# Substitutions in a nanobody against a thioredoxin family protein

The target, a thioredoxin family protein from Alphaproteobacteria: MNLATFFLSSTRLAALCAAVFITCWPALSRAADIELVMFERPFCEWCEAWNEEVGDAYAITQEGKFAPLRRVQLNDAHPADLKDIRWPRFTPTFVMMVDGEEVGRIRGYPGEEFFWGLLGELIEKARAEQ

The starting binder, a nanobody (VHH): QGQLVESGGGLVQPGGSLRLSCADAGDLSAYFITAWYRQAPGKERELVARITRSGRTRYADFVKGRFTISRDNAKSTLYLQMNSLKPEDTAMYYCARPYQDEGMKIYWGQGTRVTVSA

Modelled complex:
């Protein structure tokens, strides 16, 4: 009777636990972390236009519930979780993020009617990335 | 810069139809969103309809199903089919799109006049 072979079988049981962990890793489906990142700065006339026309109600819209707003000051130190995006040169710039990855952006504010249409396109793209 | 050229305006009786066209010398499929606006004398310019690159549409409330916006990317052309026209629809009609400059701005065509005579 080979006791060394039996202890190697215990190593196979540890591999099964590791295999379960590995298979759970790819199968861990979580709700996507989706946010609309608005890059802004002080004295930005188009940022203030957006705030008044869209921003005040954004959080209660279907779009705002799907992609909560995150404000970032363009000239502040870069957040670590945004280090891989191309940093905007203009404000406002809106970046749709899905699980820390940019799926698209809106450069500037072209007025309320165009903004909602452009955001709708970004939201469709974000849904496809889930 | 691409040039937007509207056509298809004219004089029409109430209840009549017109089809407006907007040709873009550029590639219309490169633009994520385009729209029709109108301006009646003494009034501010107002949205009529907009359409996204993927074909999602929005209409102003006064349209009430009478107008249809569409785009033909192969021809670089935006359309507005206008049915059941009313005297209140009398205006200059413009196609419009956003463009990137030092920020985002709106590029306007020269307009085409629609007159609905009572």
């Amino acid at each position: 009777m080979n006791l060394a072979t039996f202890f190697l079988s215990s190593t196979r049981l540890a591999a099964l636990c590791a295999a379960v962990f590995i298979t759970c890793w790819p199968a861990l489906s979580r709700a996507a972390d989706i946010e609309l990142v608005m890059f802004e700065r002080p004295f930005c006339e188009w940022c203030e236009a957006w705030n008044e026309e869209v921003g005040d109600a954004y959080a209660i819209t279907q779009e705002g519930k799907f992609a909560p707003l995150r404000r970032v000051q363009l000239n502040d130190a870069h957040p670590a979780d945004l280090k891989d995006i191309r940093w905007p040169r203009f404000t406002p710039t809106f970046v749709m993020m899905v699980d820390g990855e940019e799926v698209g952006r809106i450069r500037g504010y072209p007025g309320e009617e165009f903004f909602w249409g452009l955001l709708g396109e970004l939201i469709e793209k974000a849904r496809a990335e889930q | 810069q691409g040039q937007l050229v509207e056509s298809g305006g004219g004089l029409v009786q109430p209840g009549g139809s017109l089809r407006l066209s907007c040709a873009d010398a550029g590639d219309l499929s490169a633009y994520f969103i385009t729209a029709w606006y109108r301006q009646a004398p003494g009034k501010e310019r107002e949205l009529v309809a907009r359409i996204t690159r993927s074909g999602r549409t929005r209409y102003a409330d006064f349209v009430k199903g009478r107008f249809t916006i569409s785009r033909d990317n192969a021809k670089s052309t935006l359309y507005l089919q206008m049915n059941s026209l009313k005297p209140e629809d009398t205006a200059m009609y413009y196609c419009a799109r956003p463009y990137q400059d030092e920020g985002m701005k709106i590029y306007w065509g020269q307009g085409t006049r629609v007159t609905v005579s009572a």

The starting nanobody sat mainly against a helical stretch of the target. Its Ile33, Ala35, Tyr37, Pro98 and Ile106 gathered around target Phe114, while its CDR2 loop met target Glu113, Glu121 and Glu124. CDR3 also reached the strand and loop spanning target Arg107 to Pro110.

Residues are numbered sequentially along each chain, not by an antibody scheme. All structures and outcomes here were computed, and none was measured in the laboratory.

## Trial 1: R56S

With R56S in CDR2, predicted affinity was lower than for the starting design. Arg56 had rested against target Gly120 and formed a salt bridge with target Glu124. The variant could not be placed reliably, but a short, neutral serine cannot make that bridge, which may explain the loss.

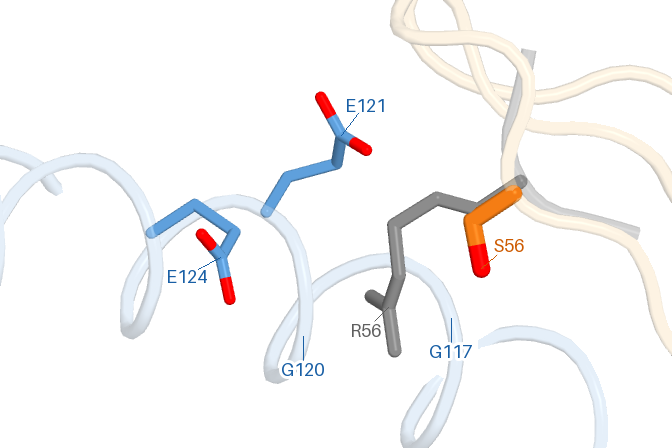
R56S beside target Gly117, Gly120, Glu121 and Glu124, with the old side chain gray, the new one orange and target residues blue. These views use one predicted model apiece and draw its polar contacts as dashes; only those that persist from model to model count as bonds in the text.

## Trial 2: I106Q

The CDR3 substitution I106Q ranked lower than the start. Ile106 had touched target Phe114, and glutamine's placement was uncertain. A polar amide was probably a poorer partner for that hydrophobic ring.

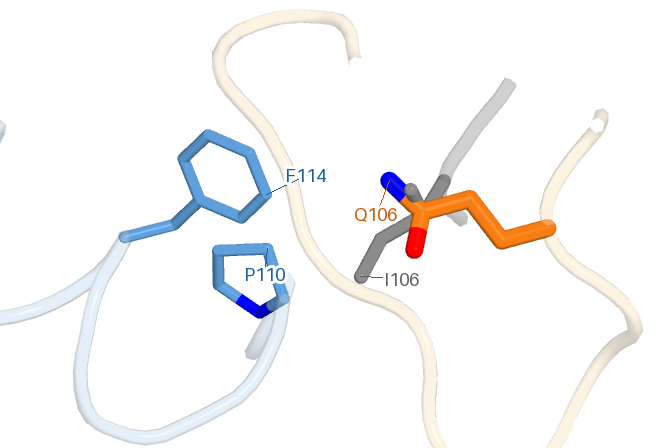
I106Q laid onto the earlier design's pose, with target Pro110 and Phe114.

## Trial 3: A35V/P98I

Together, A35V in CDR1 and P98I in CDR3 were predicted to diminish binding. Both original residues had contacted target Phe114. Larger side chains may have crowded the ring, but no dependable structure emerged, and neither substitution was tried alone.

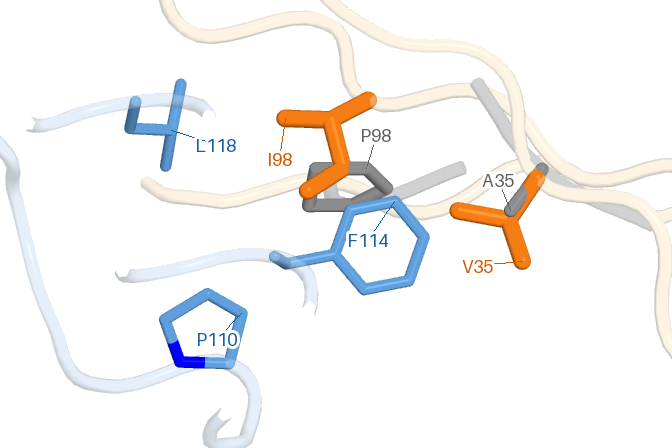
A35V/P98I with target Pro110, Phe114 and Leu118.

## Trial 4: S54T/I106T

S54T/I106T ranked lower, leaving the start as the best design so far. Ser54 in CDR2 had hydrogen-bonded to target Glu121, and Ile106 had lain against target Phe114. Threonine kept a hydroxyl at 54 and introduced one at 106, but with the binding geometry unresolved, either could have been responsible.

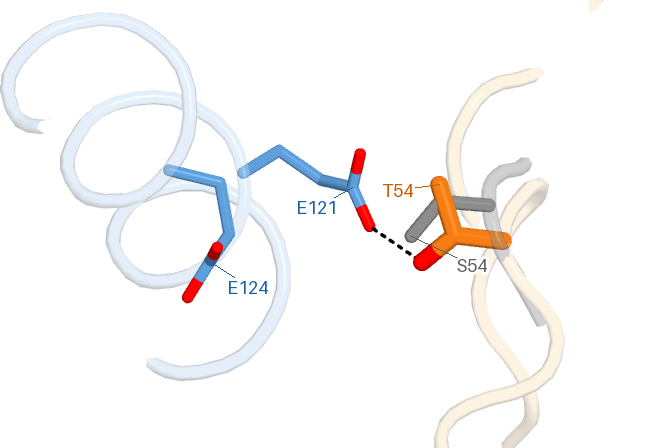
S54T with target Glu121 and Glu124.

## Trial 5: I106V

I106V was predicted to boost binding and was carried forward. Valine retained the contact with target Phe114 and added target Pro110. Elsewhere, binder Pro98 also reached that proline, and binder Arg50 gained a salt bridge with target Glu113. Given the glutamine result, the likely benefit was a smaller side chain that stayed hydrophobic.

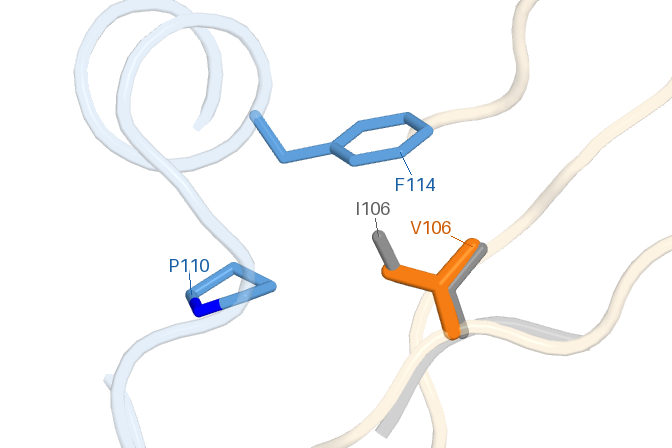
I106V with target Pro110 and Phe114.

## Trial 6: I33W/R97I

Adding I33W in CDR1 and R97I in CDR3 left predicted affinity far lower than for the I106V design. Ile33 had fitted against target Phe114, Gly117 and Leu118, whereas Arg97 only grazed target Phe114. Tryptophan may have been too bulky, although an uncertain structure and the paired substitution left the cause open.

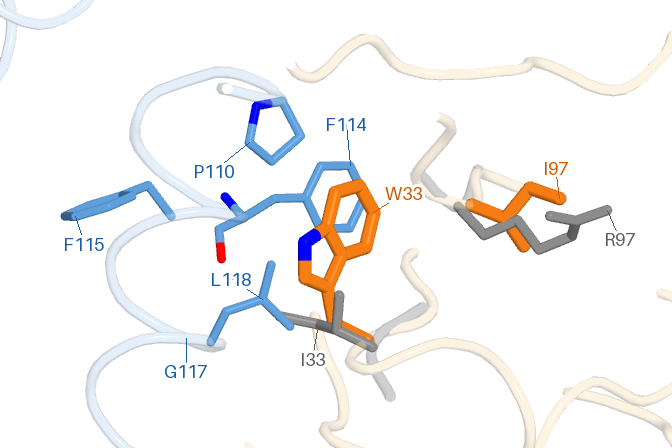
I33W/R97I laid onto the earlier design's pose, with target Pro110, Phe114, Phe115, Gly117 and Leu118.

## Trial 7: T52Q

T52Q in CDR2 ranked far lower than the best design so far. Thr52 had nestled against target Gly117 and Glu121, hydrogen-bonding to the latter. Glycine lets a partner approach a helix closely, so the longer glutamine perhaps lacked room, though its contacts could not be established.

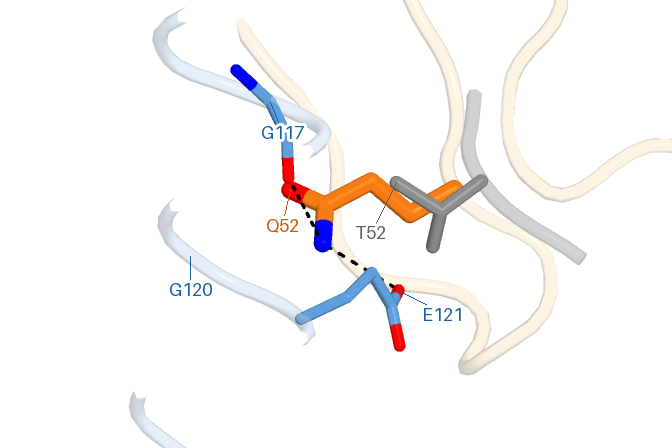
T52Q with target Gly117, Gly120 and Glu121.

## Trial 8: E102D

Predicted affinity was lower after E102D in CDR3, so it was dropped. Glu102 had only brushed target Phe90, and the shorter aspartate made no lasting contact. Binder Arg50 lost its salt bridge with target Glu113, and binder Met104 lost contact with target Gly108. These losses may have outweighed a new contact between Arg50 and target Gly117 and a backbone hydrogen bond between binder Gly103 and target Tyr109.

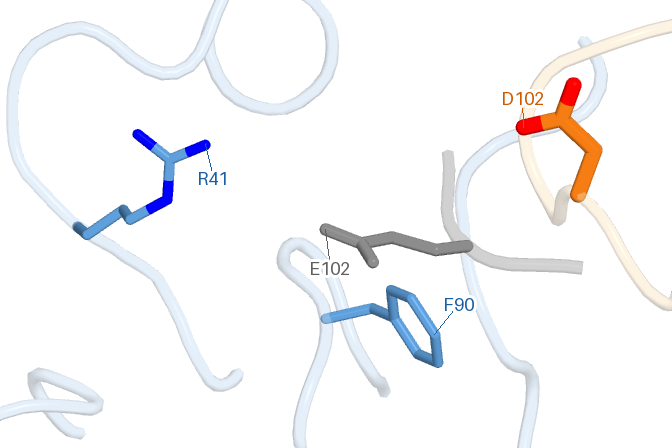
E102D with target Arg41 and Phe90.

## Trial 9: R50D

R50D in CDR2 was predicted to diminish binding greatly. Arg50 had engaged target Glu113 through packing, a salt bridge and a hydrogen bond to its backbone. The variant had no trustworthy pose, but aspartate presumably gave up those interactions and brought like charges together.

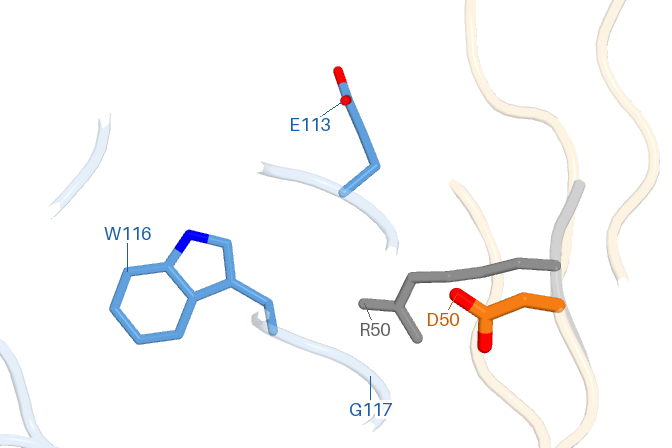
R50D with target Glu113, Trp116 and Gly117.

## Trial 10: R58S/R97Y

The pair R58S/R97Y ranked far lower. Arg58 in CDR2 had formed its own salt bridge with target Glu113, while Arg97 had scarcely reached target Phe114. Losing the bridge was a plausible cause, but the new contacts were undetermined, and both trials that replaced Arg97 fared very poorly.

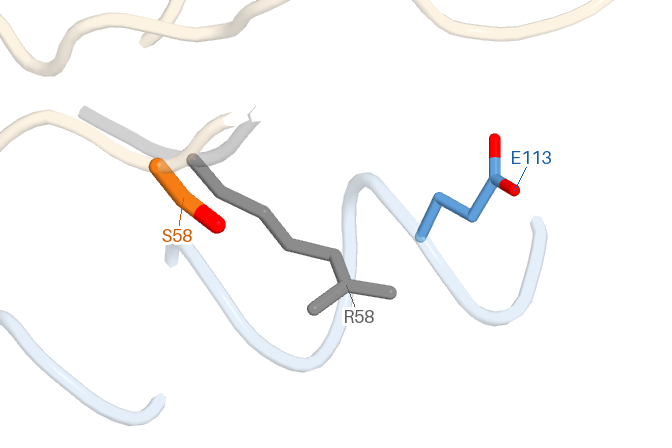
R58S with target Glu113.

## Trial 11: T52N/K105L

With T52N/K105L, predicted affinity was much lower, and the I106V design remained the best design so far. Lys105 in CDR3 had made no consistent target contact, whereas Thr52 had hydrogen-bonded to target Glu121. The variant's orientation was unclear. Asparagine may have disturbed the close fit, as proposed for glutamine, but its effect was not isolated.

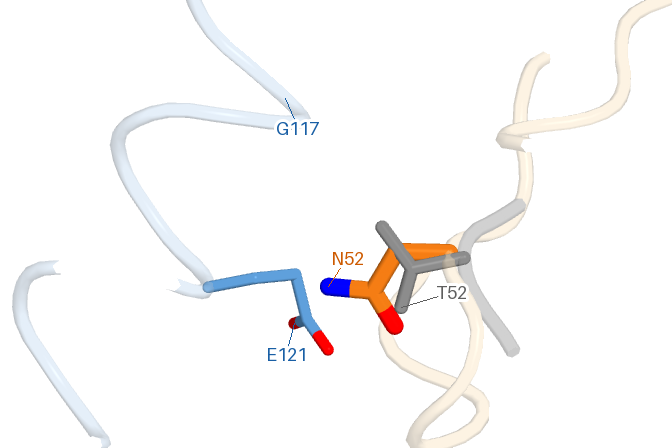
T52N laid onto the earlier design's pose, with target Gly117 and Glu121.

## Trial 12: Y99D/M104S

Y99D/M104S in CDR3 ranked higher, and both substitutions were kept. Met104 had lain along target Arg107 to Pro110. Ser104 instead touched target Trp46 and hydrogen-bonded to the backbone of target Tyr109, while binder Gly103 gained a backbone-to-backbone hydrogen bond with target Arg107.

The small serine may have let the two backbones approach each other. Neither residue at 99 held a steady target contact, but an indirect contribution remained possible.

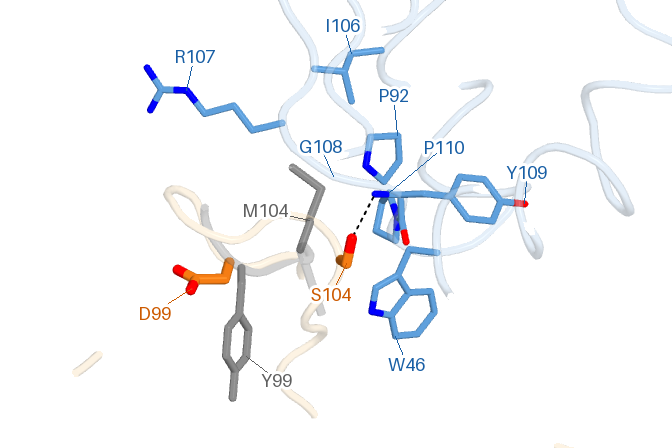
Y99D/M104S with target Trp46, Pro92 and Ile106 to Pro110.

## Trial 13: G103V/K105I

The CDR3 pair G103V/K105I was predicted to boost binding and joined the best design so far. Val103 preserved the backbone bond to target Arg107 and added packing against target Gly108, Pro110 and Leu118. Binder Glu102 settled onto target Phe90, while binder Val106 left target Phe114.

Valine plausibly filled space that glycine had left empty. Position 105 still made no steady contact, though its share of the gain could not be separated.

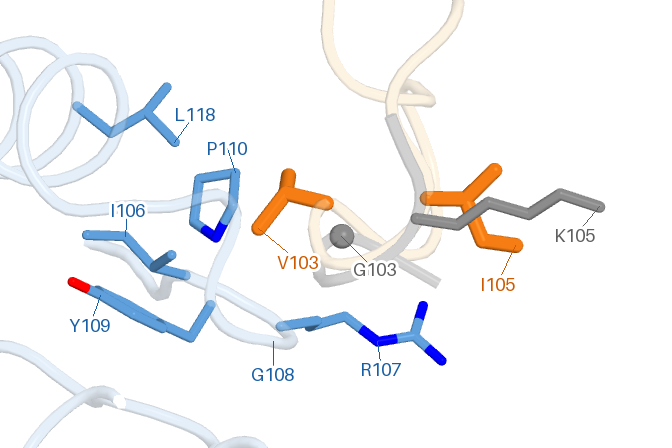
G103V/K105I with target Ile106 to Pro110 and Leu118.

## Trial 14: E102Y/V103W

E102Y/V103W left predicted affinity about unchanged and was not kept. Tyr102 stayed on target Phe90, reached target Gly108 and hydrogen-bonded to the backbone of target Thr91. Trp103 retained the backbone bond and the target Leu118 contact, but traded packing on target Gly108 and Pro110 for Ile106 and Arg107. The backbone of binder Gln100 also bonded to target Arg107. The contacts alone did not explain the tie.

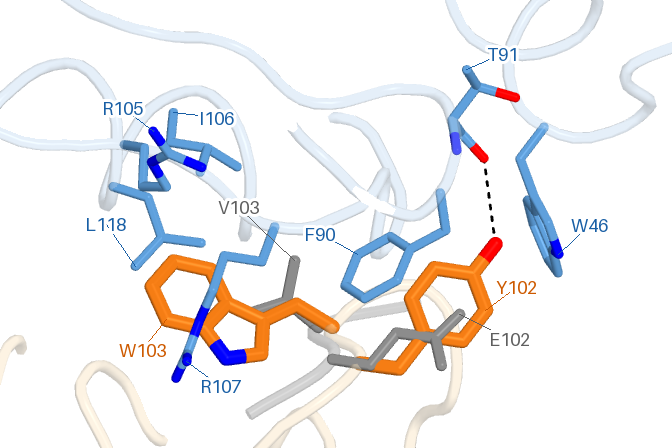
E102Y/V103W with target Trp46, Phe90, Thr91, Arg105, Ile106, Arg107 and Leu118.

## Trial 15: E102W

Predicted affinity was higher with E102W, which was retained. Where glutamate had touched only target Phe90, tryptophan spread across target Phe90, Thr91, Arg107 and Gly108. Binder Val103 also gained contact with target Tyr109. A broad aromatic ring apparently suited this surface, so any benefit from tyrosine in the previous trial may have been offset by V103W.

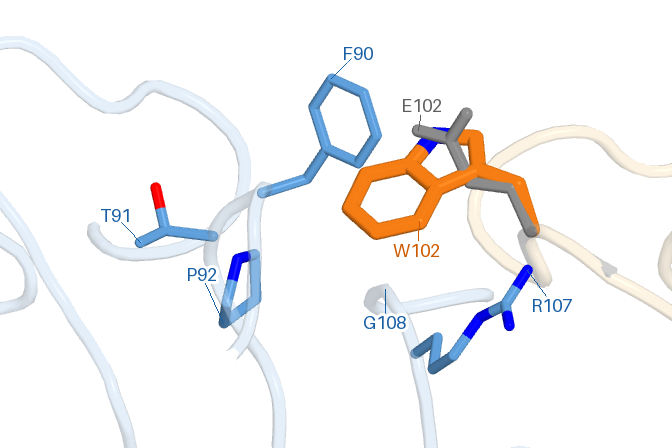
E102W with target Phe90, Thr91, Pro92, Arg107 and Gly108.

## The final design: Y99D/E102W/G103V/M104S/K105I/I106V

The best design overall: QGQLVESGGGLVQPGGSLRLSCADAGDLSAYFITAWYRQAPGKERELVARITRSGRTRYADFVKGRFTISRDNAKSTLYLQMNSLKPEDTAMYYCARPDQDWVSIVYWGQGTRVTVSA

It ranked far higher than the start, and its interface was predicted with confidence. Every retained substitution lay in CDR3.

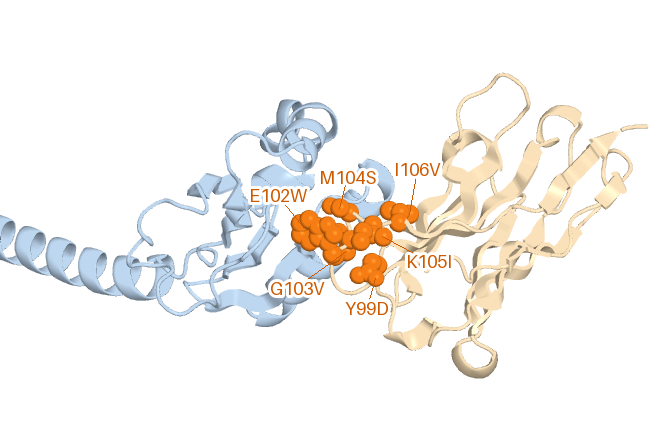
The final complex, with the target pale blue, the binder pale orange and side chains that differ from the start as orange spheres.

## What this target wants from a binder

Around target Phe114, the predictions favored keeping binder Ile33, Ala35 and Pro98, alongside the untested Tyr37. Target Glu113 was met by positively charged binder Arg50 and Arg58, and target Glu121 by binder Arg56 and the small hydroxyl side chains of Thr52 and Ser54.

In CDR3, they favored a large aromatic at 102, compact hydrophobic residues at 103 and 106, and a small hydrogen-bonding residue at 104, with the binder backbone paired to target Arg107. The evidence for 103 and 104 came only from double substitutions.

The predictions argued against reversing the charge at binder position 50, removing it at 56, lengthening Thr52, or placing aspartate at 102 or a polar residue at 106. Paired substitutions also suggested caution about replacing binder Arg58 or Arg97, or adding bulk around target Phe114.